Shaping a minibinder against an AAA-type ATPase domain

A helical phenylalanine, its ring available for nonpolar packing, marked the binding site on the target, an ATPase AAA-type core domain-containing protein from the Terrabacteria group. All structures and binding effects described here were predicted by computer, and none was measured in a laboratory.

Target sequence: MINFFKYLDQQSSEDKRAFIVHYPAKSGKTSFAKRAAAQRAGIYYLDLQQAFIKQPDLPKITQCGFGFLKEYLLGLQVTEEFILIDNPDFLFNTWKPEDKQALLHWMKVQLRSPGVTEKTFAFFIQSDEILATAQFNNSSGQPRILPLNEFEAI

Starting minibinder, 92 residues: MNYTFEEISELIRDGKYVFLIAAVEQIEDKELLAQVVKKLFEVADTDEADARVLFNIARMILRDFGIDDEELIKRLVEDGKRRFGPTFTLNN

Modelled complex:
Amino acid sequence: MINFFKYLDQQSSEDKRAFIVHYPAKSGKTSFAKRAAAQRAGIYYLDLQQAFIKQPDLPKITQCGFGFLKEYLLGLQVTEEFILIDNPDFLFNTWKPEDKQALLHWMKVQLRSPGVTEKTFAFFIQSDEILATAQFNNSSGQPRILPLNEFEAI
Amino acid sequence: MNYTFEEISELIRDGKYVFLIAAVEQIEDKELLAQVVKKLFEVADTDEADARVLFNIARMILRDFGIDDEELIKRLVEDGKRRFGPTFTLNN
């Protein structure tokens, strides 16, 4: 099993610093993400669904494809290096397959540190046939799409 | 939360989908959830611009909330594939 905090520390040395943690609904993803942010400085917990509910001036979610999400995340005004994005499924469930492939492409080849961002983004998602089944690794050969049960309890 | 079918129908008609999804997550009444799925299909028949999102929400409800209604699942998949392509499935 993988230590989540050591995994995060490894991501700080990567130029492509995004990954997906997936697990079925109501299976402990939220409590894991919140515990991670509570146990260590430098980790920001973002409940994406609640963020959208609390910002009524955001576009209708039918207009919030991958391009919108990319700009939203890159525009976040937070000091933490690691951003754990919880509950994105309300949005991802509205996407065409092309938007999901664009997210994967962005994570795999376009999202670069330093050049694009200094942040690492972790998406905590439900099972998804496109997002949860993609396979690519970081430069150290570690997978960047992982089920939650690969990580040690925290 | 005690959402009525009329309150949910208004969220659908008004395109307030983030609020609709939040409301649906609080509904325990499976008969009400099945009614909401039927309403989503009904609105999707006349709202081509939002039809994919309406079907995706219907899929979320059927997949994630234990709605074991074979006719609704069949309608989702058959109509979804017809309208949005062969990759539209219950799990995608």

That phenylalanine was target F90. On binder helix 2, V18 and I21 lay against it, V18 and F19 met target I53, Y17 rested on target K60, I61 and T62, and E25 hydrogen-bonded to target Q49. On helix 4, D50 formed a salt bridge with target K60, R52 lay along target K96, V53 met target T62 and T94, and N56 hydrogen-bonded to the backbone of target N93 and T94. Each design made one binder edit to the incumbent, the best design up to that point.

The read on N92→Q, at the binder's C-terminus, was probably no real difference in predicted affinity. Asparagine had grazed target E129 and I130, and glutamine grazed D128 and E129. Binder N56 lost its hydrogen bond and packing with target T94 at no evident cost. The starting design remained the incumbent.

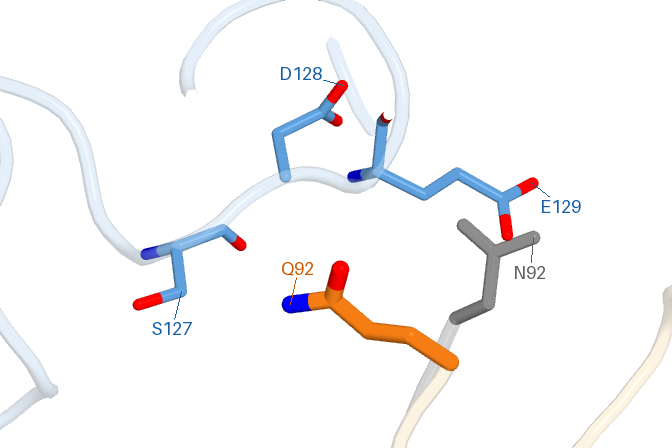
N92→Q beside target S127, D128 and E129, with the old binder laid onto the new pose, the old side chain gray, the new one orange and target residues blue. Each close-up shows one of several predicted models, with close polar atoms joined by dashes; some don't hold up in repeat predictions, and the text doesn't count them.

In this binder, V53→I on helix 4 reduced predicted binding. Valine had fitted against target T62 and T94, whereas the isoleucine variant could not be placed reliably. The space by the two threonines may have been too tight for one more carbon, and valine stayed.

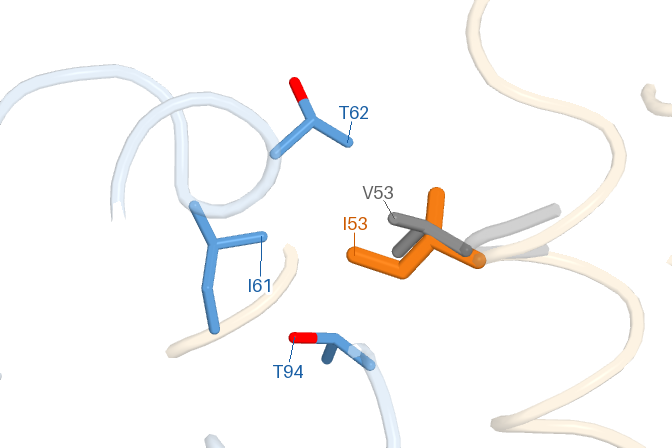
V53→I with target I61, T62 and T94.

Consider N91→Y, in the terminal loop, which tended to leave modelled binding alone. Asparagine had rested on target E129, and tyrosine only brushed it. The larger ring apparently found no surface to cover, and it was not kept.

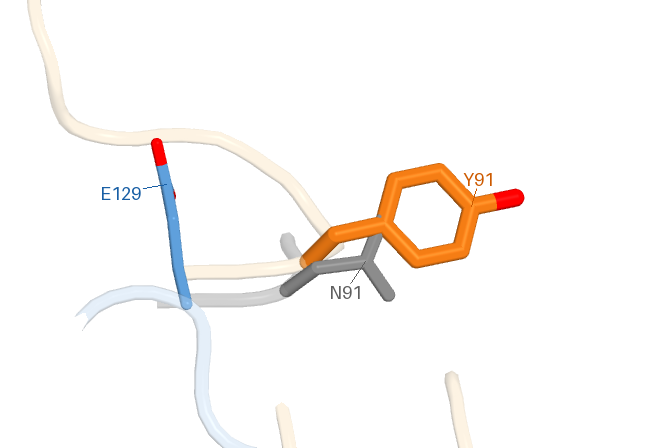
N91→Y with target E129.

When T89→K was introduced into the incumbent, predicted binding was essentially unchanged. This loop threonine had made no lasting contact, while lysine formed a salt bridge with target E129. The cost of desolvating the charges and ordering a flexible side chain may have cancelled their attraction. The edit was set aside.

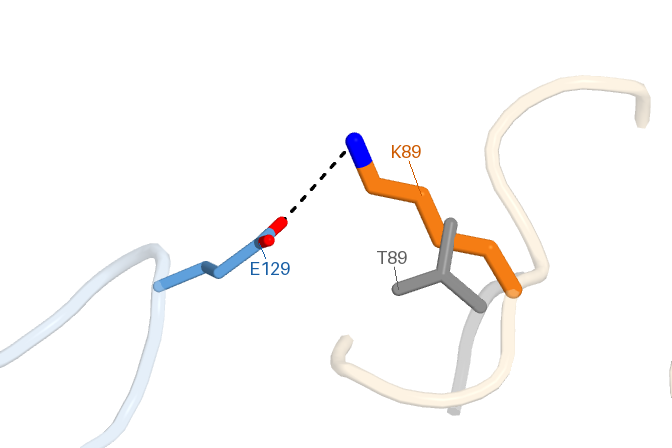
T89→K with target E129.

After E25→S on helix 2, computed affinity was lower. Glutamate had hydrogen-bonded to target Q49, and with serine the binding geometry became uncertain. Serine was probably too short to span the same distance, so glutamate stayed.

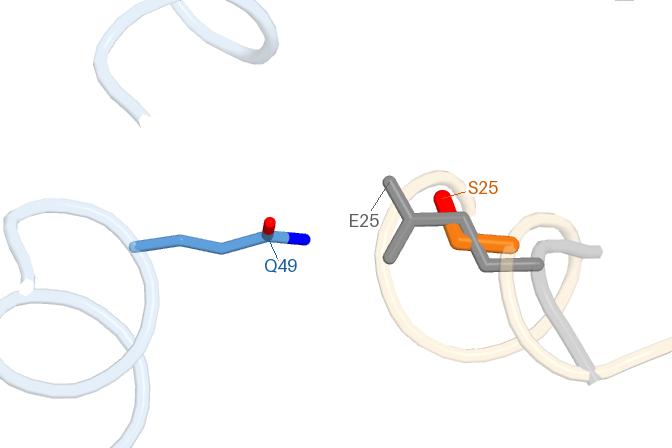
E25→S with target Q49.

The prediction for Y17→W, also on helix 2, was a probable loss in affinity. Tyrosine had lain across target K60, I61 and T62, but tryptophan gave no dependable arrangement. Its broader double ring may have fitted this surface poorly, and the edit was dropped.

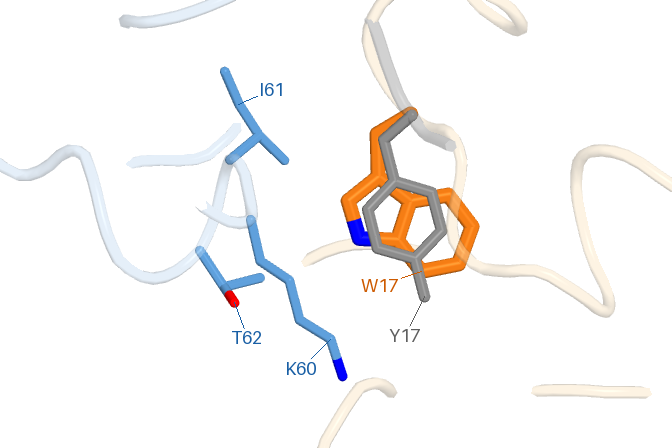
Y17→W with target K60, I61 and T62.

In this binder, N92→V weakened modelled binding and was discarded. The terminal asparagine had only skimmed target E129 and I130, yet valine left the binder's placement in doubt. Such faint contacts did not explain the loss.

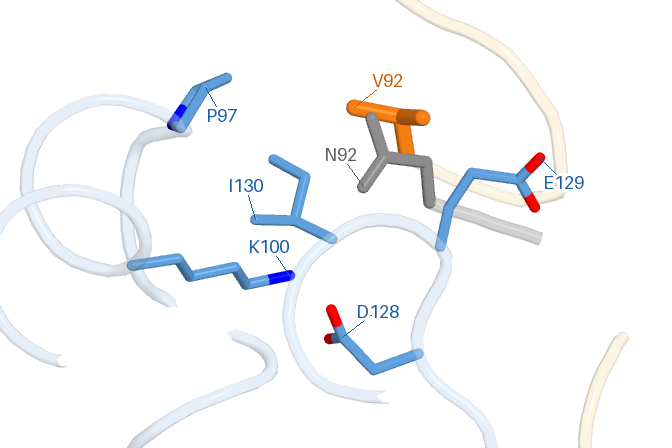
N92→V with target P97, K100, D128, E129 and I130.

Consider R52→Y on helix 4, which improved predicted binding. Both side chains lay against target K96, and binder V18 gained a contact with target I61. Tyrosine plausibly relieved repulsion between two positive charges while offering a flat face to the lysine's hydrocarbon stem. This design became the incumbent.

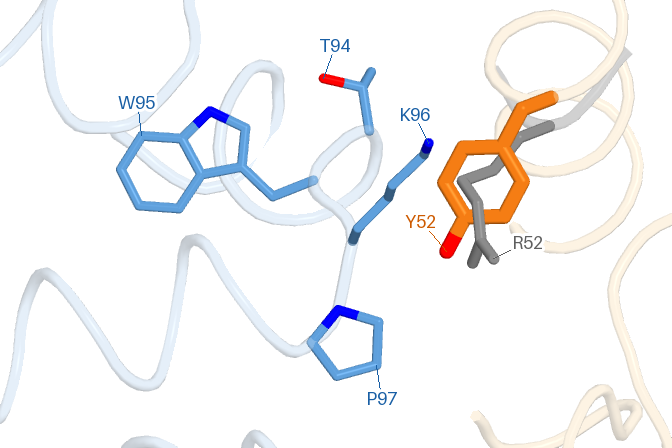
R52→Y with target T94, W95, K96 and P97.

When M60→V was added further along helix 4, computed binding improved. Methionine had hardly met target N93, whereas valine settled against it. A compact side chain with fewer rotatable bonds may have been easier to hold in place. V60 was carried forward with Y52.

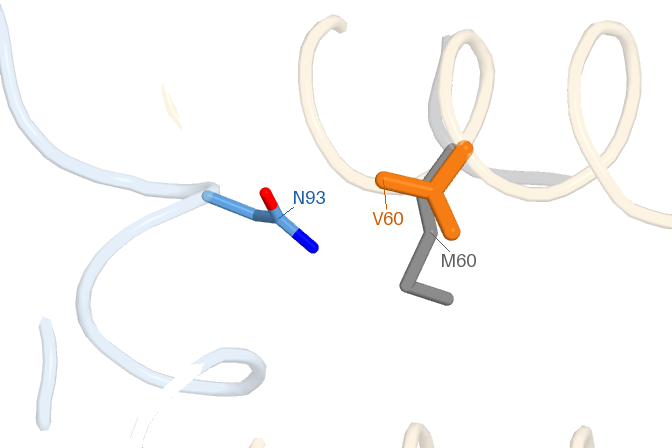
M60→V with target N93.

After Y52→N, the expected affinity was far lower. Tyrosine had leaned on target K96, and no trustworthy complex emerged with asparagine. Since both were neutral, removing the original positive charge seemed insufficient without a sizeable packing surface. Y52 stayed.

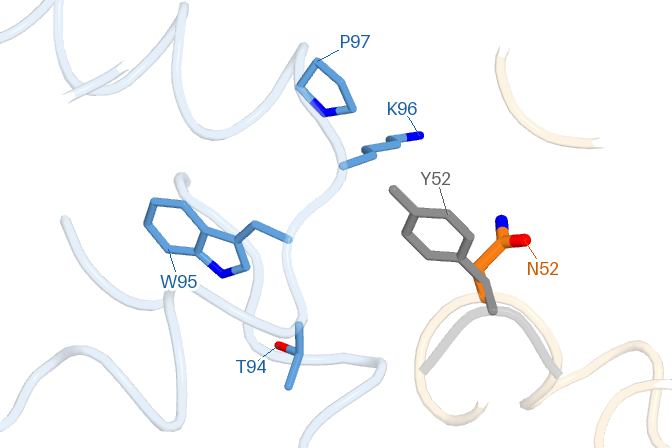
Y52→N with target T94, W95, K96 and P97.

The read on N56→S, on helix 4, was probably a large gain in predicted affinity. Asparagine had hydrogen-bonded to the backbone of target N93 and T94 and pressed against T94, while serine touched both only lightly. Elsewhere, binder D50 gained packing on target T62, and the bond from binder E25 to target Q49, which had lapsed since the start, returned. The smaller residue may have let both helices seat better, repaying the lost hydrogen bonds. S56 joined Y52 and V60 in the incumbent.

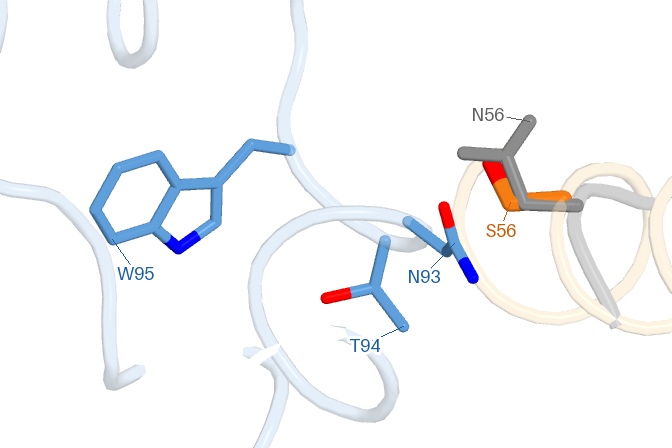
N56→S with target N93, T94 and W95.

In this binder, S56→M sharply reduced modelled binding and was rejected. Serine had sat just within reach of target N93 and T94, and methionine yielded no well-defined complex. What looked like room to fill was probably clearance that the helix needed.

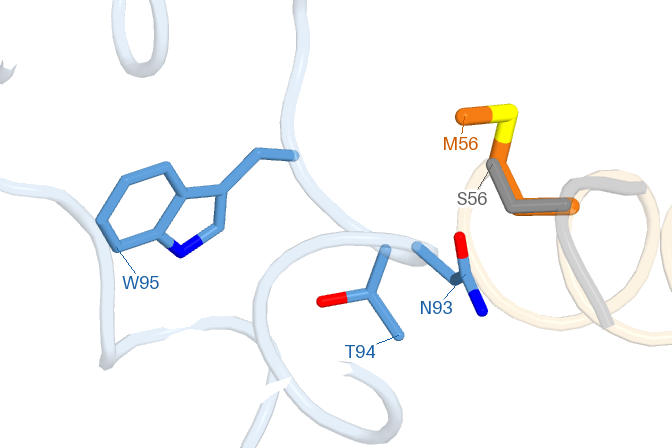
S56→M with target N93, T94 and W95.

Consider Y52→I, which greatly worsened computed binding. In the incumbent, tyrosine now lay against target W95 as well as K96, but with isoleucine the binder's position was unresolved. Hydrophobicity alone seemed inadequate, perhaps because a short, branched side chain lacked the ring's reach and flat face. Tyrosine was retained.

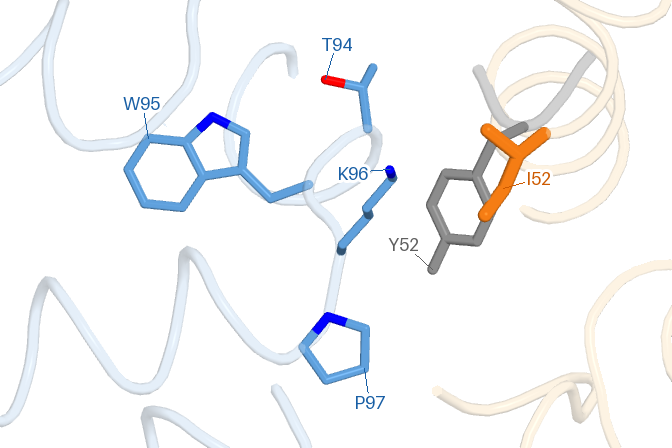
Y52→I with target T94, W95, K96 and P97.

When S56→L was introduced into the incumbent, predicted binding was greatly weakened. Serine's light touch on target N93 and T94 gave way to an unreliable model of the complex. Leucine, like methionine, generally suits a helix, so nonpolar bulk beside the target's backbone was the likelier problem. Serine stayed.

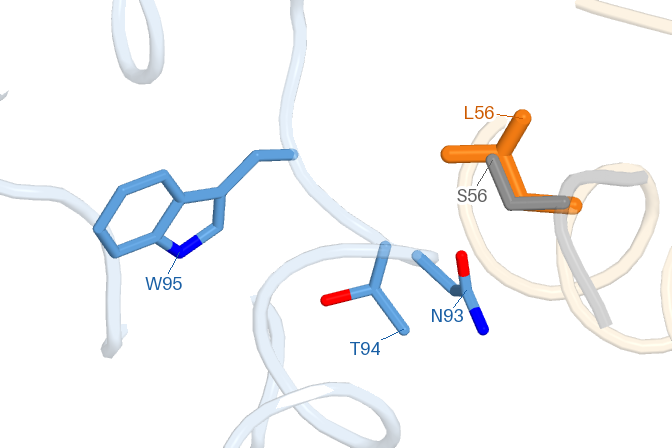
S56→L with target N93, T94 and W95.

After V60→H, the expected affinity was lower. Histidine only grazed target N93, where valine had packed, and binder D50 lost its contact with target T62. The larger, more polar ring may have shifted helix 4, and it was not kept.

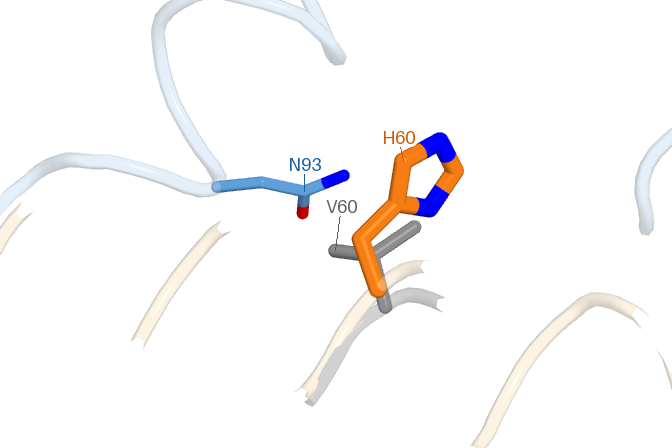
V60→H with target N93.

The prediction for Y52→Q was probably a large loss in affinity. Glutamine kept the contact with target K96 but not that with W95, and binder E25 lost its hydrogen bond to target Q49. Reaching the lysine was apparently not enough, which strengthened the case for a ring here. The incumbent stood.

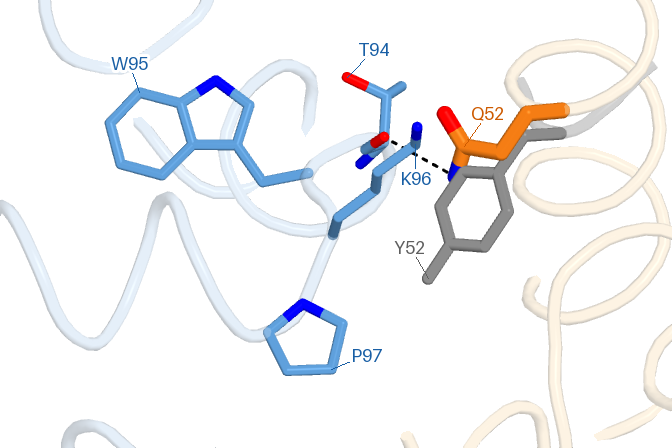
Y52→Q with target T94, W95, K96 and P97.

In this binder, V60→G reduced computed binding. Glycine gave up valine's packing on target N93, made no stable contact of its own and may also have loosened the helix. Taken with methionine and histidine, it suggested that a side chain of modest size fitted best. Valine was retained.

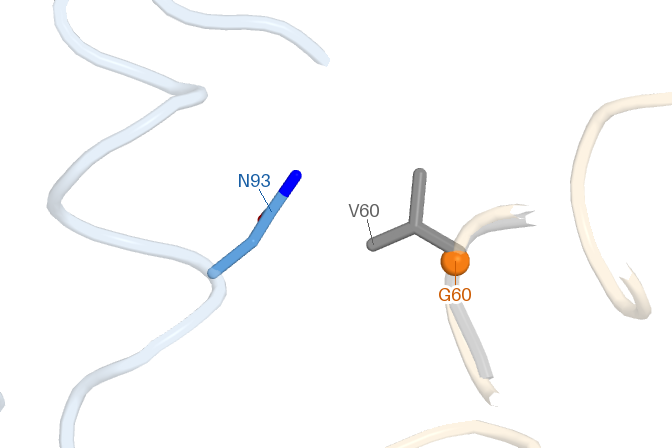
V60→G with target N93.

Consider N91→R, which tended to leave predicted binding as it was. The incumbent's asparagine by now only brushed target E129, whereas arginine lay against it, and binder N92 gained packing on target I130. These loop contacts were perhaps too peripheral to matter, and the edit was not adopted.

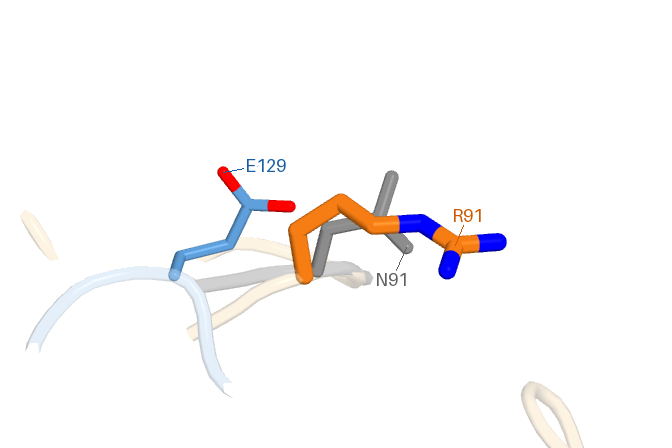
N91→R with target E129.

The best design overall carried R52→Y, N56→S and M60→V, on successive turns of one face of helix 4. Its interface was modelled with confidence, and its predicted binding was far better than that of the start.

Final sequence: MNYTFEEISELIRDGKYVFLIAAVEQIEDKELLAQVVKKLFEVADTDEADAYVLFSIARVILRDFGIDDEELIKRLVEDGKRRFGPTFTLNN

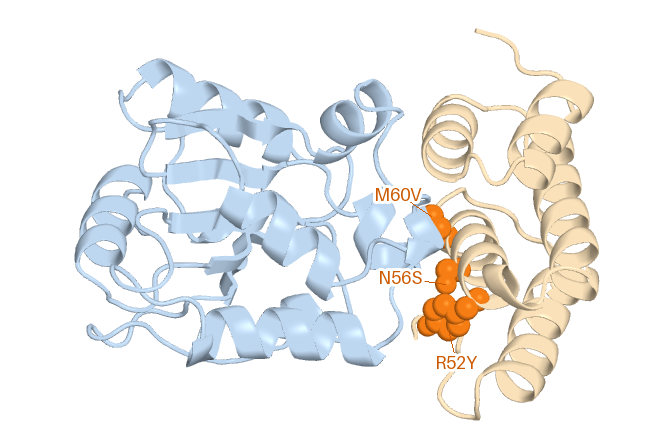
The whole final complex, with the target pale blue, the binder pale orange and the side chains that differ from the start as orange spheres.

The predictions favored a binder that met this target with two helices. On helix 2, nonpolar V18, F19 and I21, which were never edited, together covered target F52, I53, I61 and F90. Binder position 17 did better with tyrosine than tryptophan over target K60, I61 and T62, and position 25 did better with a glutamate reaching target Q49 than with serine.

On helix 4, alongside the salt bridge from binder D50 to target K60, the predictions favored an aromatic ring at position 52 against target W95 and K96, valine at 53 against target T62 and T94, a small serine at 56, and a compact valine at 60 against target N93. They argued against giving up the ring at 52, adding bulk at 53 or 56, and making 60 much larger or smaller. Extra contacts from the terminal loop to target E129 brought no predicted benefit, and valine at binder position 92 was best avoided.